Q: The target is a DUF1292 domain-containing protein from Halothiobacillus, with this sequence: MTMASKILSIMPADDWYALISDEDEGIGYEPLTCFALVQTEEEGVLSTEVRPMVWADTAVMFADEIEGFMDLERIEEIGDDDDFDLDEEEQ

The starting nanobody, numbered sequentially along its chain, is: EVQLVESGGGLVQPGGSLTLSCAASGFPVSDALMAWYRQAPGKKRELVAFIWHSGKRKYMDSVKGRFTISRDNAKNSVYLQMNSLRAEDTAVYYCAAVTVQMARMSWGQGTLVTVSS

Modelled complex:
């Protein structure tokens, strides 16, 4: 049974990056092209999730399907732990 | 110019502890993903631990609970506290860093850790 999925919409991903680990080069940042709302149908049940997309060579791809994908990070949102000299000591 | 200088490696007995230090220059460690990698003889380099600019930390499974990565922004340095060391922890340990402005990760020269009786 083939799982069917489709992109319902795309959303901005300004300042978001995928962290991709490469065995030769180590960890790098790849800027996201967008976030996509993806619908998947399985046995008549619809589900949706937001997935990150990057430009990879000649195509836009889901970042979470790239070999070495580790996580997502928003770089310009510096304030999440910005009382930070004290909070950074929390481990 | 980006530079990373590791120190603190040495010979230690199994079950012992060691603290590695990495002094960074050319960028603030608070802007970077900082990482420790290790490479044992004849093996590929592997990621040990890393800390995001936000302070979030992650570890490889075999070192969880034994190793702690930390950052001191005032000294522009990153540390790896290694406890309960085992023979399989023997490797050259590398400090590495990447920011969104870097084309690729920058690497230190490495410091040797030997865990042996």
């Amino acid at each position: 049974m083939t799982m069917a999925s489709k992109i319902l919409s795309i959303m901005p991903a300004d300042d978001w990056y995928a962290l991709i680990s490469d065995e030769d080069e180590g960890i790098g940042y790849e800027p996201l092209t967008c976030f996509a709302l993806v619908q998947t149908e399985e046995e008549g049940v619809l589900s949706t999730e937001v997935r990150p997309m990057v430009w990879a060579d000649t195509a836009v791809m889901f970042a979470d399907e790239i070999e070495g994908f580790m996580d997502l990070e928003r770089i310009e949102e510096i304030g999440d732990d910005d009382d930070f000299d004290l909070d950074e000591e929390e481990q | 110019e980006v530079q990373l200088v590791e120190s603190g490696g040495g010979l230690v007995q199994p079950g012992g502890s060691l603290t590695l230090s990495c002094a960074a220059s050319g960028f603030p460690v608070s802007d970077a993903l900082m990482a420790w990698y290790r490479q044992a003889p004849g093996k590929k380099r592997e990621l040990v631990a890393f800390i995001w600019h936000s302070g979030k930390r992650k570890y490889m499974d075999s070192v969880k609970g034994r190793f702690t990565i930390s950052r001191d922004n005032a000294k522009n340095s990153v540390y790896l506290q290694m406890n309960s060391l085992r023979a399989e922890d023997t490797a050259v340990y590398y400090c590495a860093a990447v920011t969104v402005q870097m084309a690729r990760m920058s690497w230190g020269q490495g410091t040797l850790v030997t865990v042996s009786s």

A: All structures and binding outcomes here are computed predictions, and none comes from an experiment.

Q: What happens with H to F at position 53, in the binder's CDR2?

A: The mutation is predicted to be damaging, so the starting design remains the reference. H53 hydrogen-bonds to target E73 and rests against E73 and I75. Phenylalanine's ring has no hydrogen-bonding group, which may matter beside a glutamate, but the variant has no reliable pose to confirm this.

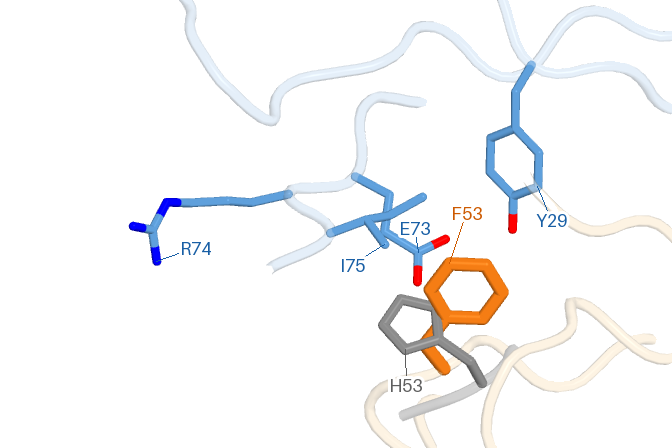
H to F at position 53, with the old side chain gray, the new one orange, and target Y29, E73, R74 and I75 blue. Dashes in these pictures mark polar contacts in a single prediction; some don't hold up in repeat predictions, and the text doesn't count them.

Q: And L to W at position 33, in CDR1?

A: This is expected to hurt badly. The binder's leucine sits against target L19 and I27, a good chemical match. The tryptophan variant cannot be placed with confidence, and a likely reason is that its double ring is too large for the space.

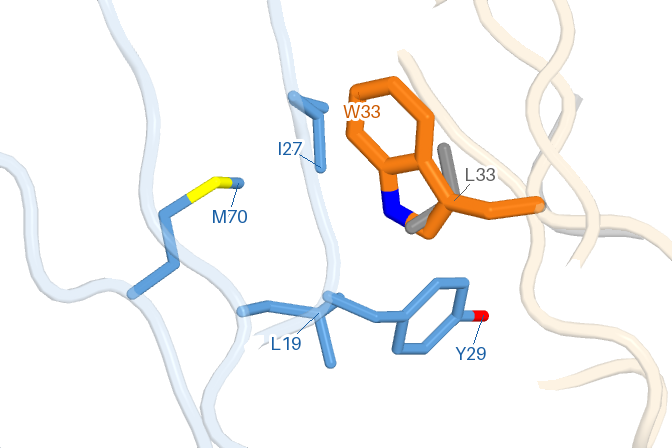
L to W at position 33, laid onto the reference pose, with target L19, I27, Y29 and M70.

Q: What about G to R at position 55 in CDR2, together with R to K at position 104 in CDR3?

A: The pair is predicted to be tolerated, with no real gain, and is not kept. G55 has no stable partner, whereas arginine lies against target D85 and forms a salt bridge with it. Position 104 only grazes target E25 either way. The pose also shifts and binder W52 loses contact with target D71, which may offset the new bridge.

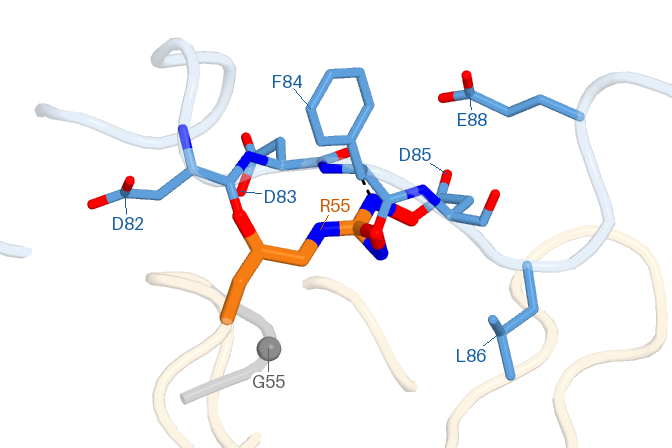
G to R at position 55, with the target stretch from D82 to L86, and E88.

Q: How does the binder fare with L to V at position 33 and T to I at position 99, in CDR3?

A: Together they are predicted to be severely damaging, and no dependable pose emerges. Valine may be too short to reach target L19 and I27 as leucine does. T99 only brushes target Y29, but the trial cannot assign the loss to either mutation.

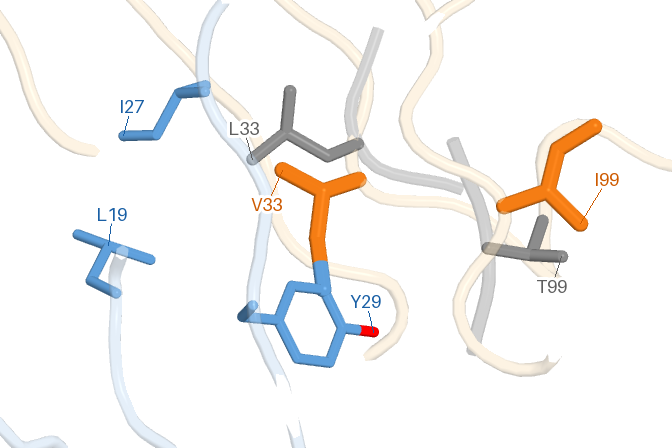
L to V at position 33 and T to I at position 99, with target L19, I27 and Y29.

Q: Suppose CDR3 takes V to M at position 100 and M to V at position 105.

A: That combination is expected to hurt greatly. In the reference, V100 nestles among target Y17, Y29 and I75, while M105 covers target G26 and I27. The variant's placement is uncertain. Both positions stay hydrophobic, so shape probably matters at one or both.

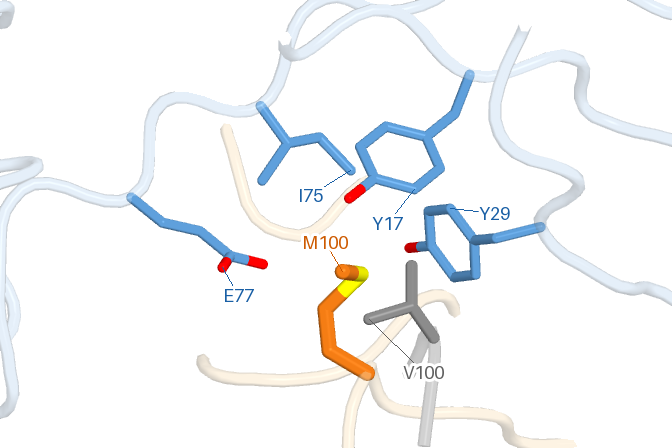
V to M at position 100, with target Y17, Y29, I75 and E77.

Q: What does R to W at position 57, in CDR2, do?

A: It is predicted to be neutral, and the reference stands. R57 makes no lasting contact, and tryptophan just skims target D87. Binder L33 loses its contact with target L19, and binder W52 with target D71, without an evident cost.

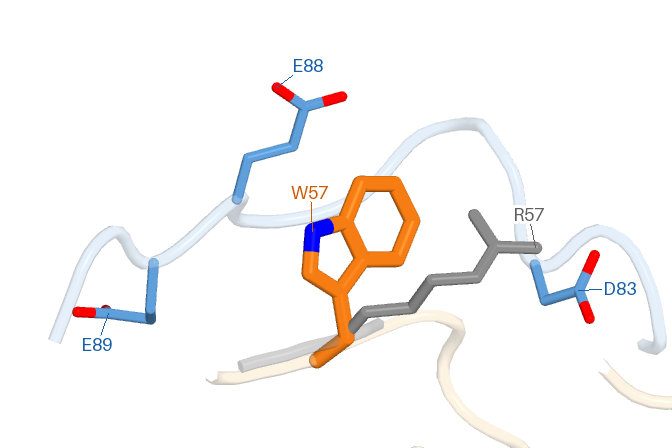
R to W at position 57, with the old binder laid onto the new pose near target D83, E88 and E89.

Q: And G to I at position 55 with V to Y at position 98, in CDR3?

A: These are predicted to be highly damaging. G55 has no steady contact to lose, but V98 lies against target I27 and Y29, where a tyrosine ring could crowd the interface. That remains an inference, since the mutations come together and yield no trustworthy pose.

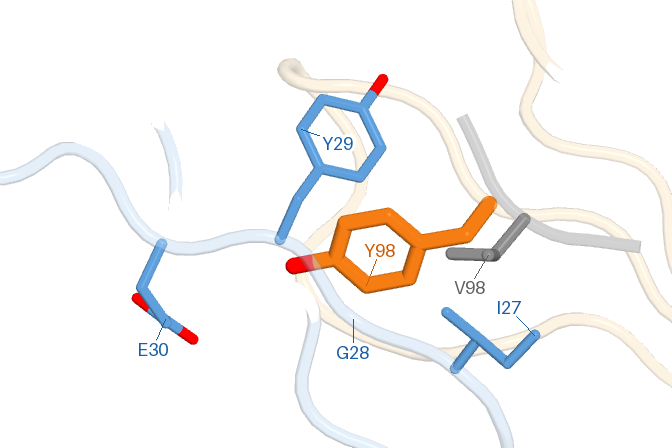
V to Y at position 98, with target I27, G28, Y29 and E30.

Q: What comes of H to V at position 53 and V to I at position 100?

A: This pair is predicted to be advantageous and becomes the reference. V53 keeps the packing against target E73 and I75, with a backbone hydrogen bond to E73, and binder S54 gains one to E73 too. I100 retains target Y17, Y29 and I75 and, being a carbon larger, also reaches E77. Better backbone pairing, fuller packing or both could account for the gain.

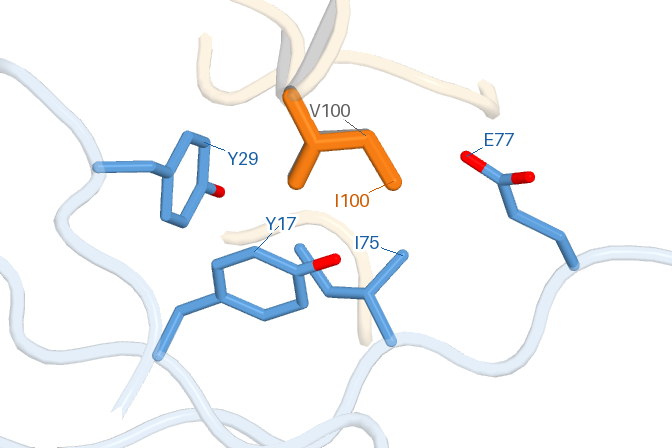
V to I at position 100, with target Y17, Y29, I75 and E77.

Q: On that reference, what about V to I at position 98?

A: It is expected to hurt a great deal. V98 here rests on target Y29, and the isoleucine variant has no well-defined pose. The extra carbon may be hard to accommodate in this particular design, though the contacts do not explain so large an effect.

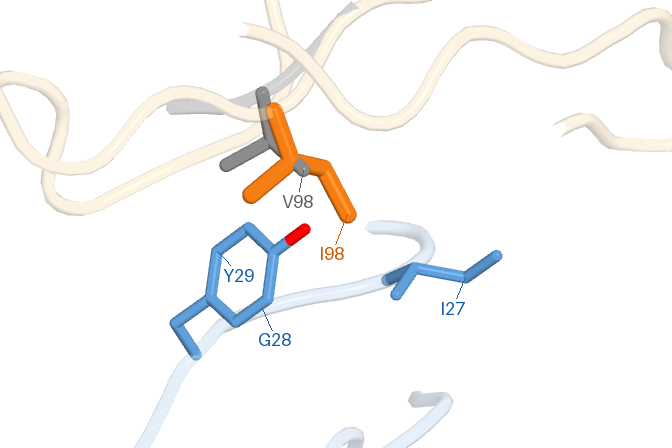
V to I at position 98, laid onto the reference pose, with target I27, G28 and Y29.

Q: How about V to T at position 98 with I to L at position 100?

A: The two are predicted to be damaging and are dropped. T98 still meets target Y29, and L100 keeps target Y17, Y29 and I75 but loses E77. The cost could come from leucine's different branching, or from putting a hydroxyl into a nonpolar contact at 98.

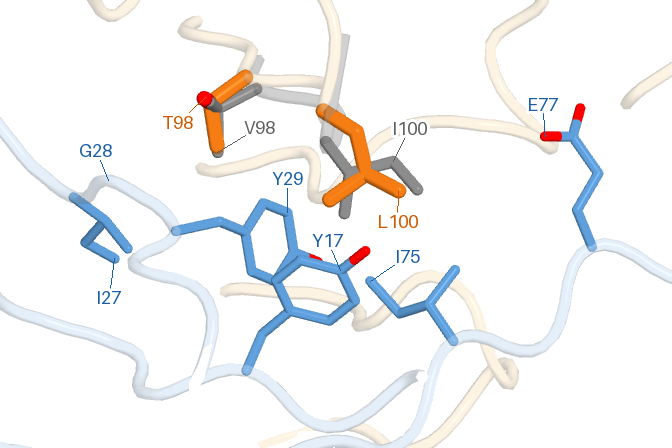
I to L at position 100 and V to T at position 98, with target Y17, I27, Y29, I75 and E77.

Q: What if the only mutation is I to T at position 100?

A: That is predicted to be very damaging, leaving no credible pose. Isoleucine spans target Y17, Y29, I75 and E77. Threonine shares its branching near the backbone but is smaller and polar, so it probably covers this largely hydrophobic patch poorly.

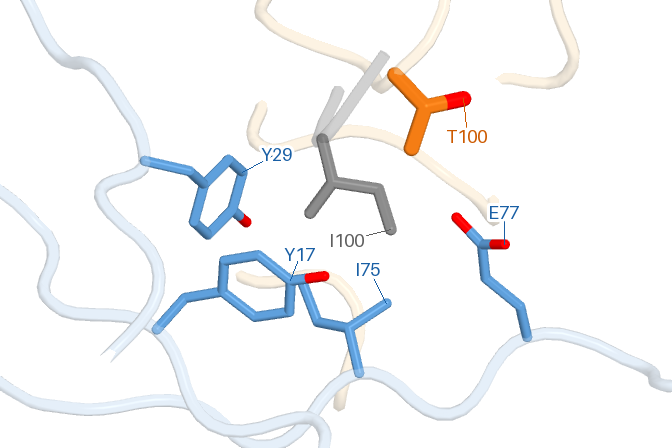
I to T at position 100, laid onto the reference pose, with target Y17, Y29, I75 and E77.

Q: And I to W at position 100?

A: Tryptophan is also expected to hurt severely, and its placement is unreliable. It offers ample nonpolar surface, but the space that isoleucine fills among target Y17, Y29 and I75 seems unable to take a broad, rigid ring.

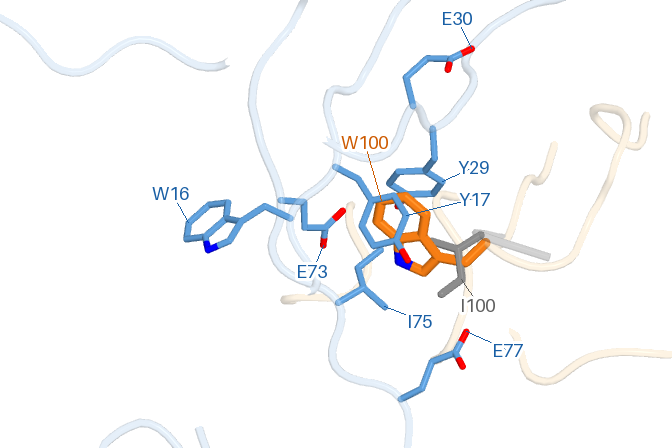
I to W at position 100, laid onto the reference pose, with target residues including Y17, Y29, I75 and E77.

Q: What is the outcome of D to R at position 31, in CDR1?

A: It is expected to help, and is carried forward. D31 has no consistent partner, while arginine hydrogen-bonds to the backbone of target E76 and leans on I78. Trading a negative charge for a positive one plausibly suits this acidic loop as well. The gain comes even though binder I100 loses touch with target E77.

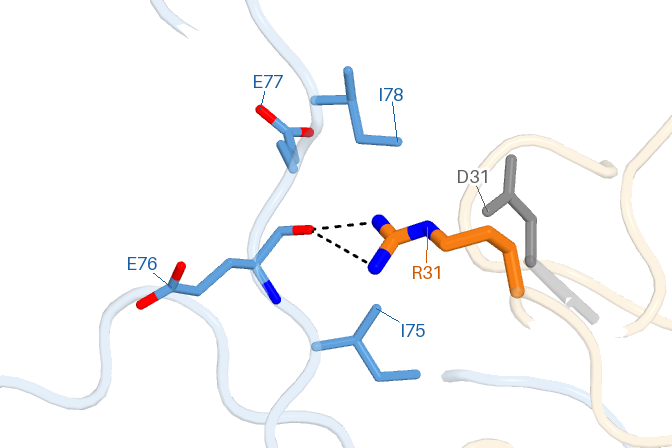
D to R at position 31, with target I75, E76, E77 and I78.

Q: How does W to M at position 52, in CDR2, turn out?

A: It is predicted to be strongly advantageous, making a new reference. Methionine touches the same target residues as tryptophan: L19, D71 and E73. Elsewhere, binder F50 gains contact with target I27, and binder I100 regains target E77. A slimmer, flexible side chain may let the surrounding surfaces settle closer together.

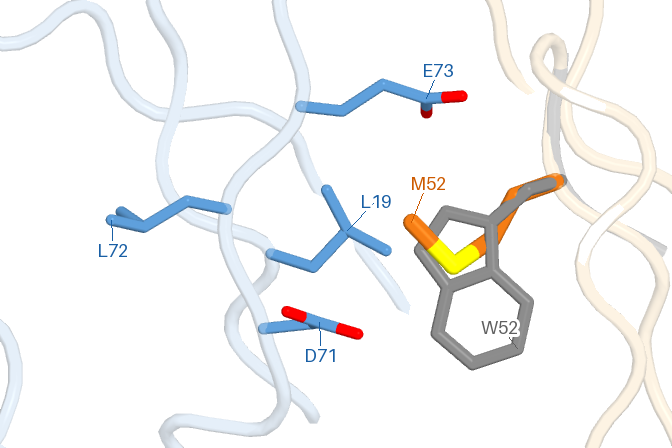
W to M at position 52, with target L19, D71, L72 and E73.

Q: What about K to E at position 56, also in CDR2?

A: The charge reversal is predicted to be tolerated, though it is not adopted. Lysine's salt bridge with target D71 gives way to two neighbouring negative charges, and binder M52 loses its contact with D71. The contacts do not explain the unchanged outcome, but the bridge appears dispensable.

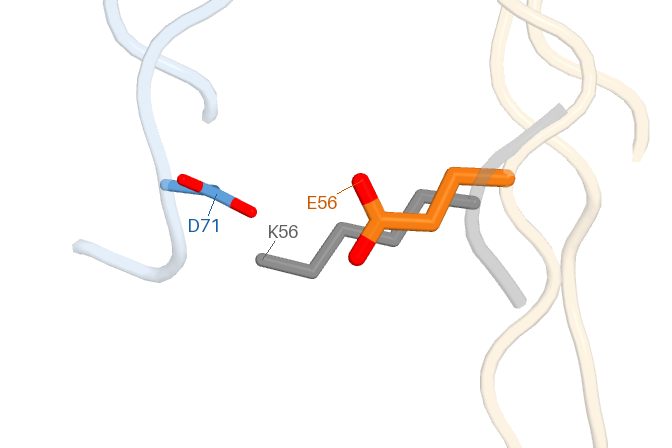
K to E at position 56, with target D71.

Q: With R31 and M52 in place, what does V to I at position 98 do?

A: Here it is predicted to be tolerated, with no benefit, so valine stays. Both side chains rest on target Y29. The same mutation is very damaging in the earlier design, which suggests that R31, M52 or both leave the interface better able to absorb it.

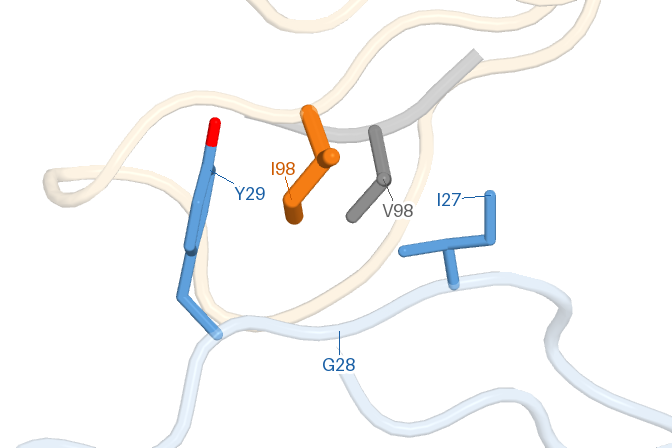
V to I at position 98, with target I27, G28 and Y29.

Q: And V to H at position 53 with K to R at position 56?

A: This pair is expected to hurt, and the reference is retained. H53 preserves the backbone hydrogen bond to target E73 and the packing on E73 and I75, while R56 still bridges to target D71. Binder M52 loses D71, but that also happens harmlessly with E56, so the contacts give no clear cause. A preference for valine at 53 would fit, though no trial isolates it.

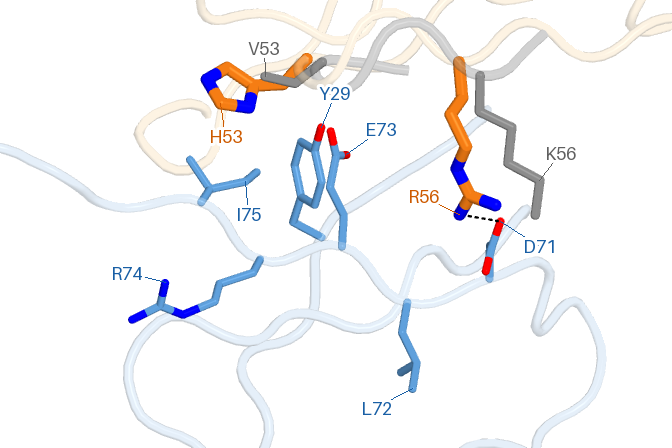
V to H at position 53 and K to R at position 56, with target Y29 and D71 through I75.

Q: Which design comes out best overall?

A: It carries D to R at position 31, W to M at position 52, H to V at position 53 and V to I at position 100. It is predicted to bind far better than the start, with a confidently modelled interface. Its sequence is: EVQLVESGGGLVQPGGSLTLSCAASGFPVSRALMAWYRQAPGKKRELVAFIMVSGKRKYMDSVKGRFTISRDNAKNSVYLQMNSLRAEDTAVYYCAAVTIQMARMSWGQGTLVTVSS

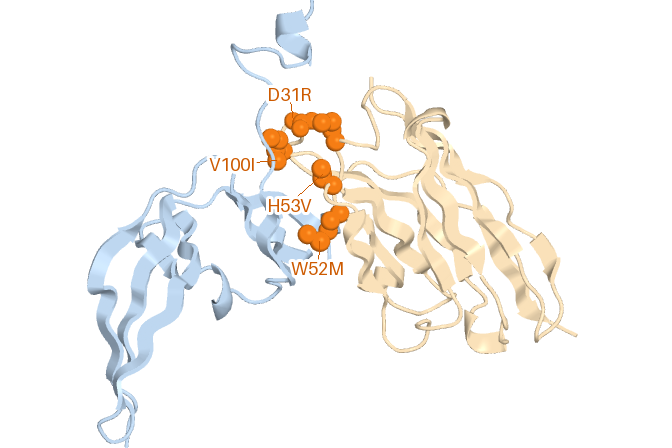
The whole final complex, with the target pale blue, the binder pale orange and the side chains that differ from the start as orange spheres.

Q: What does this target want from a binder?

A: The predictions favor medium-sized hydrophobic side chains over the target's strands. Binder L33 meets target L19, I27 and Y29, binder M52 lies across target L19, D71 and E73, and binder V98 sits on target Y29. Binder I100 fills the patch formed by target Y17, Y29, I75 and E77. The binder's L47, F50 and M105 complete the packing around target I27.

Polar contacts surround this core. Binder V53 and S54 make backbone hydrogen bonds with target E73, and arginine is favored at 31, where it reaches the backbone of target E76. In the framework, which no trial varies, Y37 and R45 bond to the backbone of target I27 and D24, and K44 pairs with target E23. Binder K56 and K58 both bridge to target D71, although charge changes at 55, 56 and 57 make little predicted difference.

The predictions disfavor tryptophan at 33, 52 and 100, phenylalanine at 53 and threonine at 100. Valine is the safest choice at 98, where even one added carbon is tolerated in one design and very damaging in another.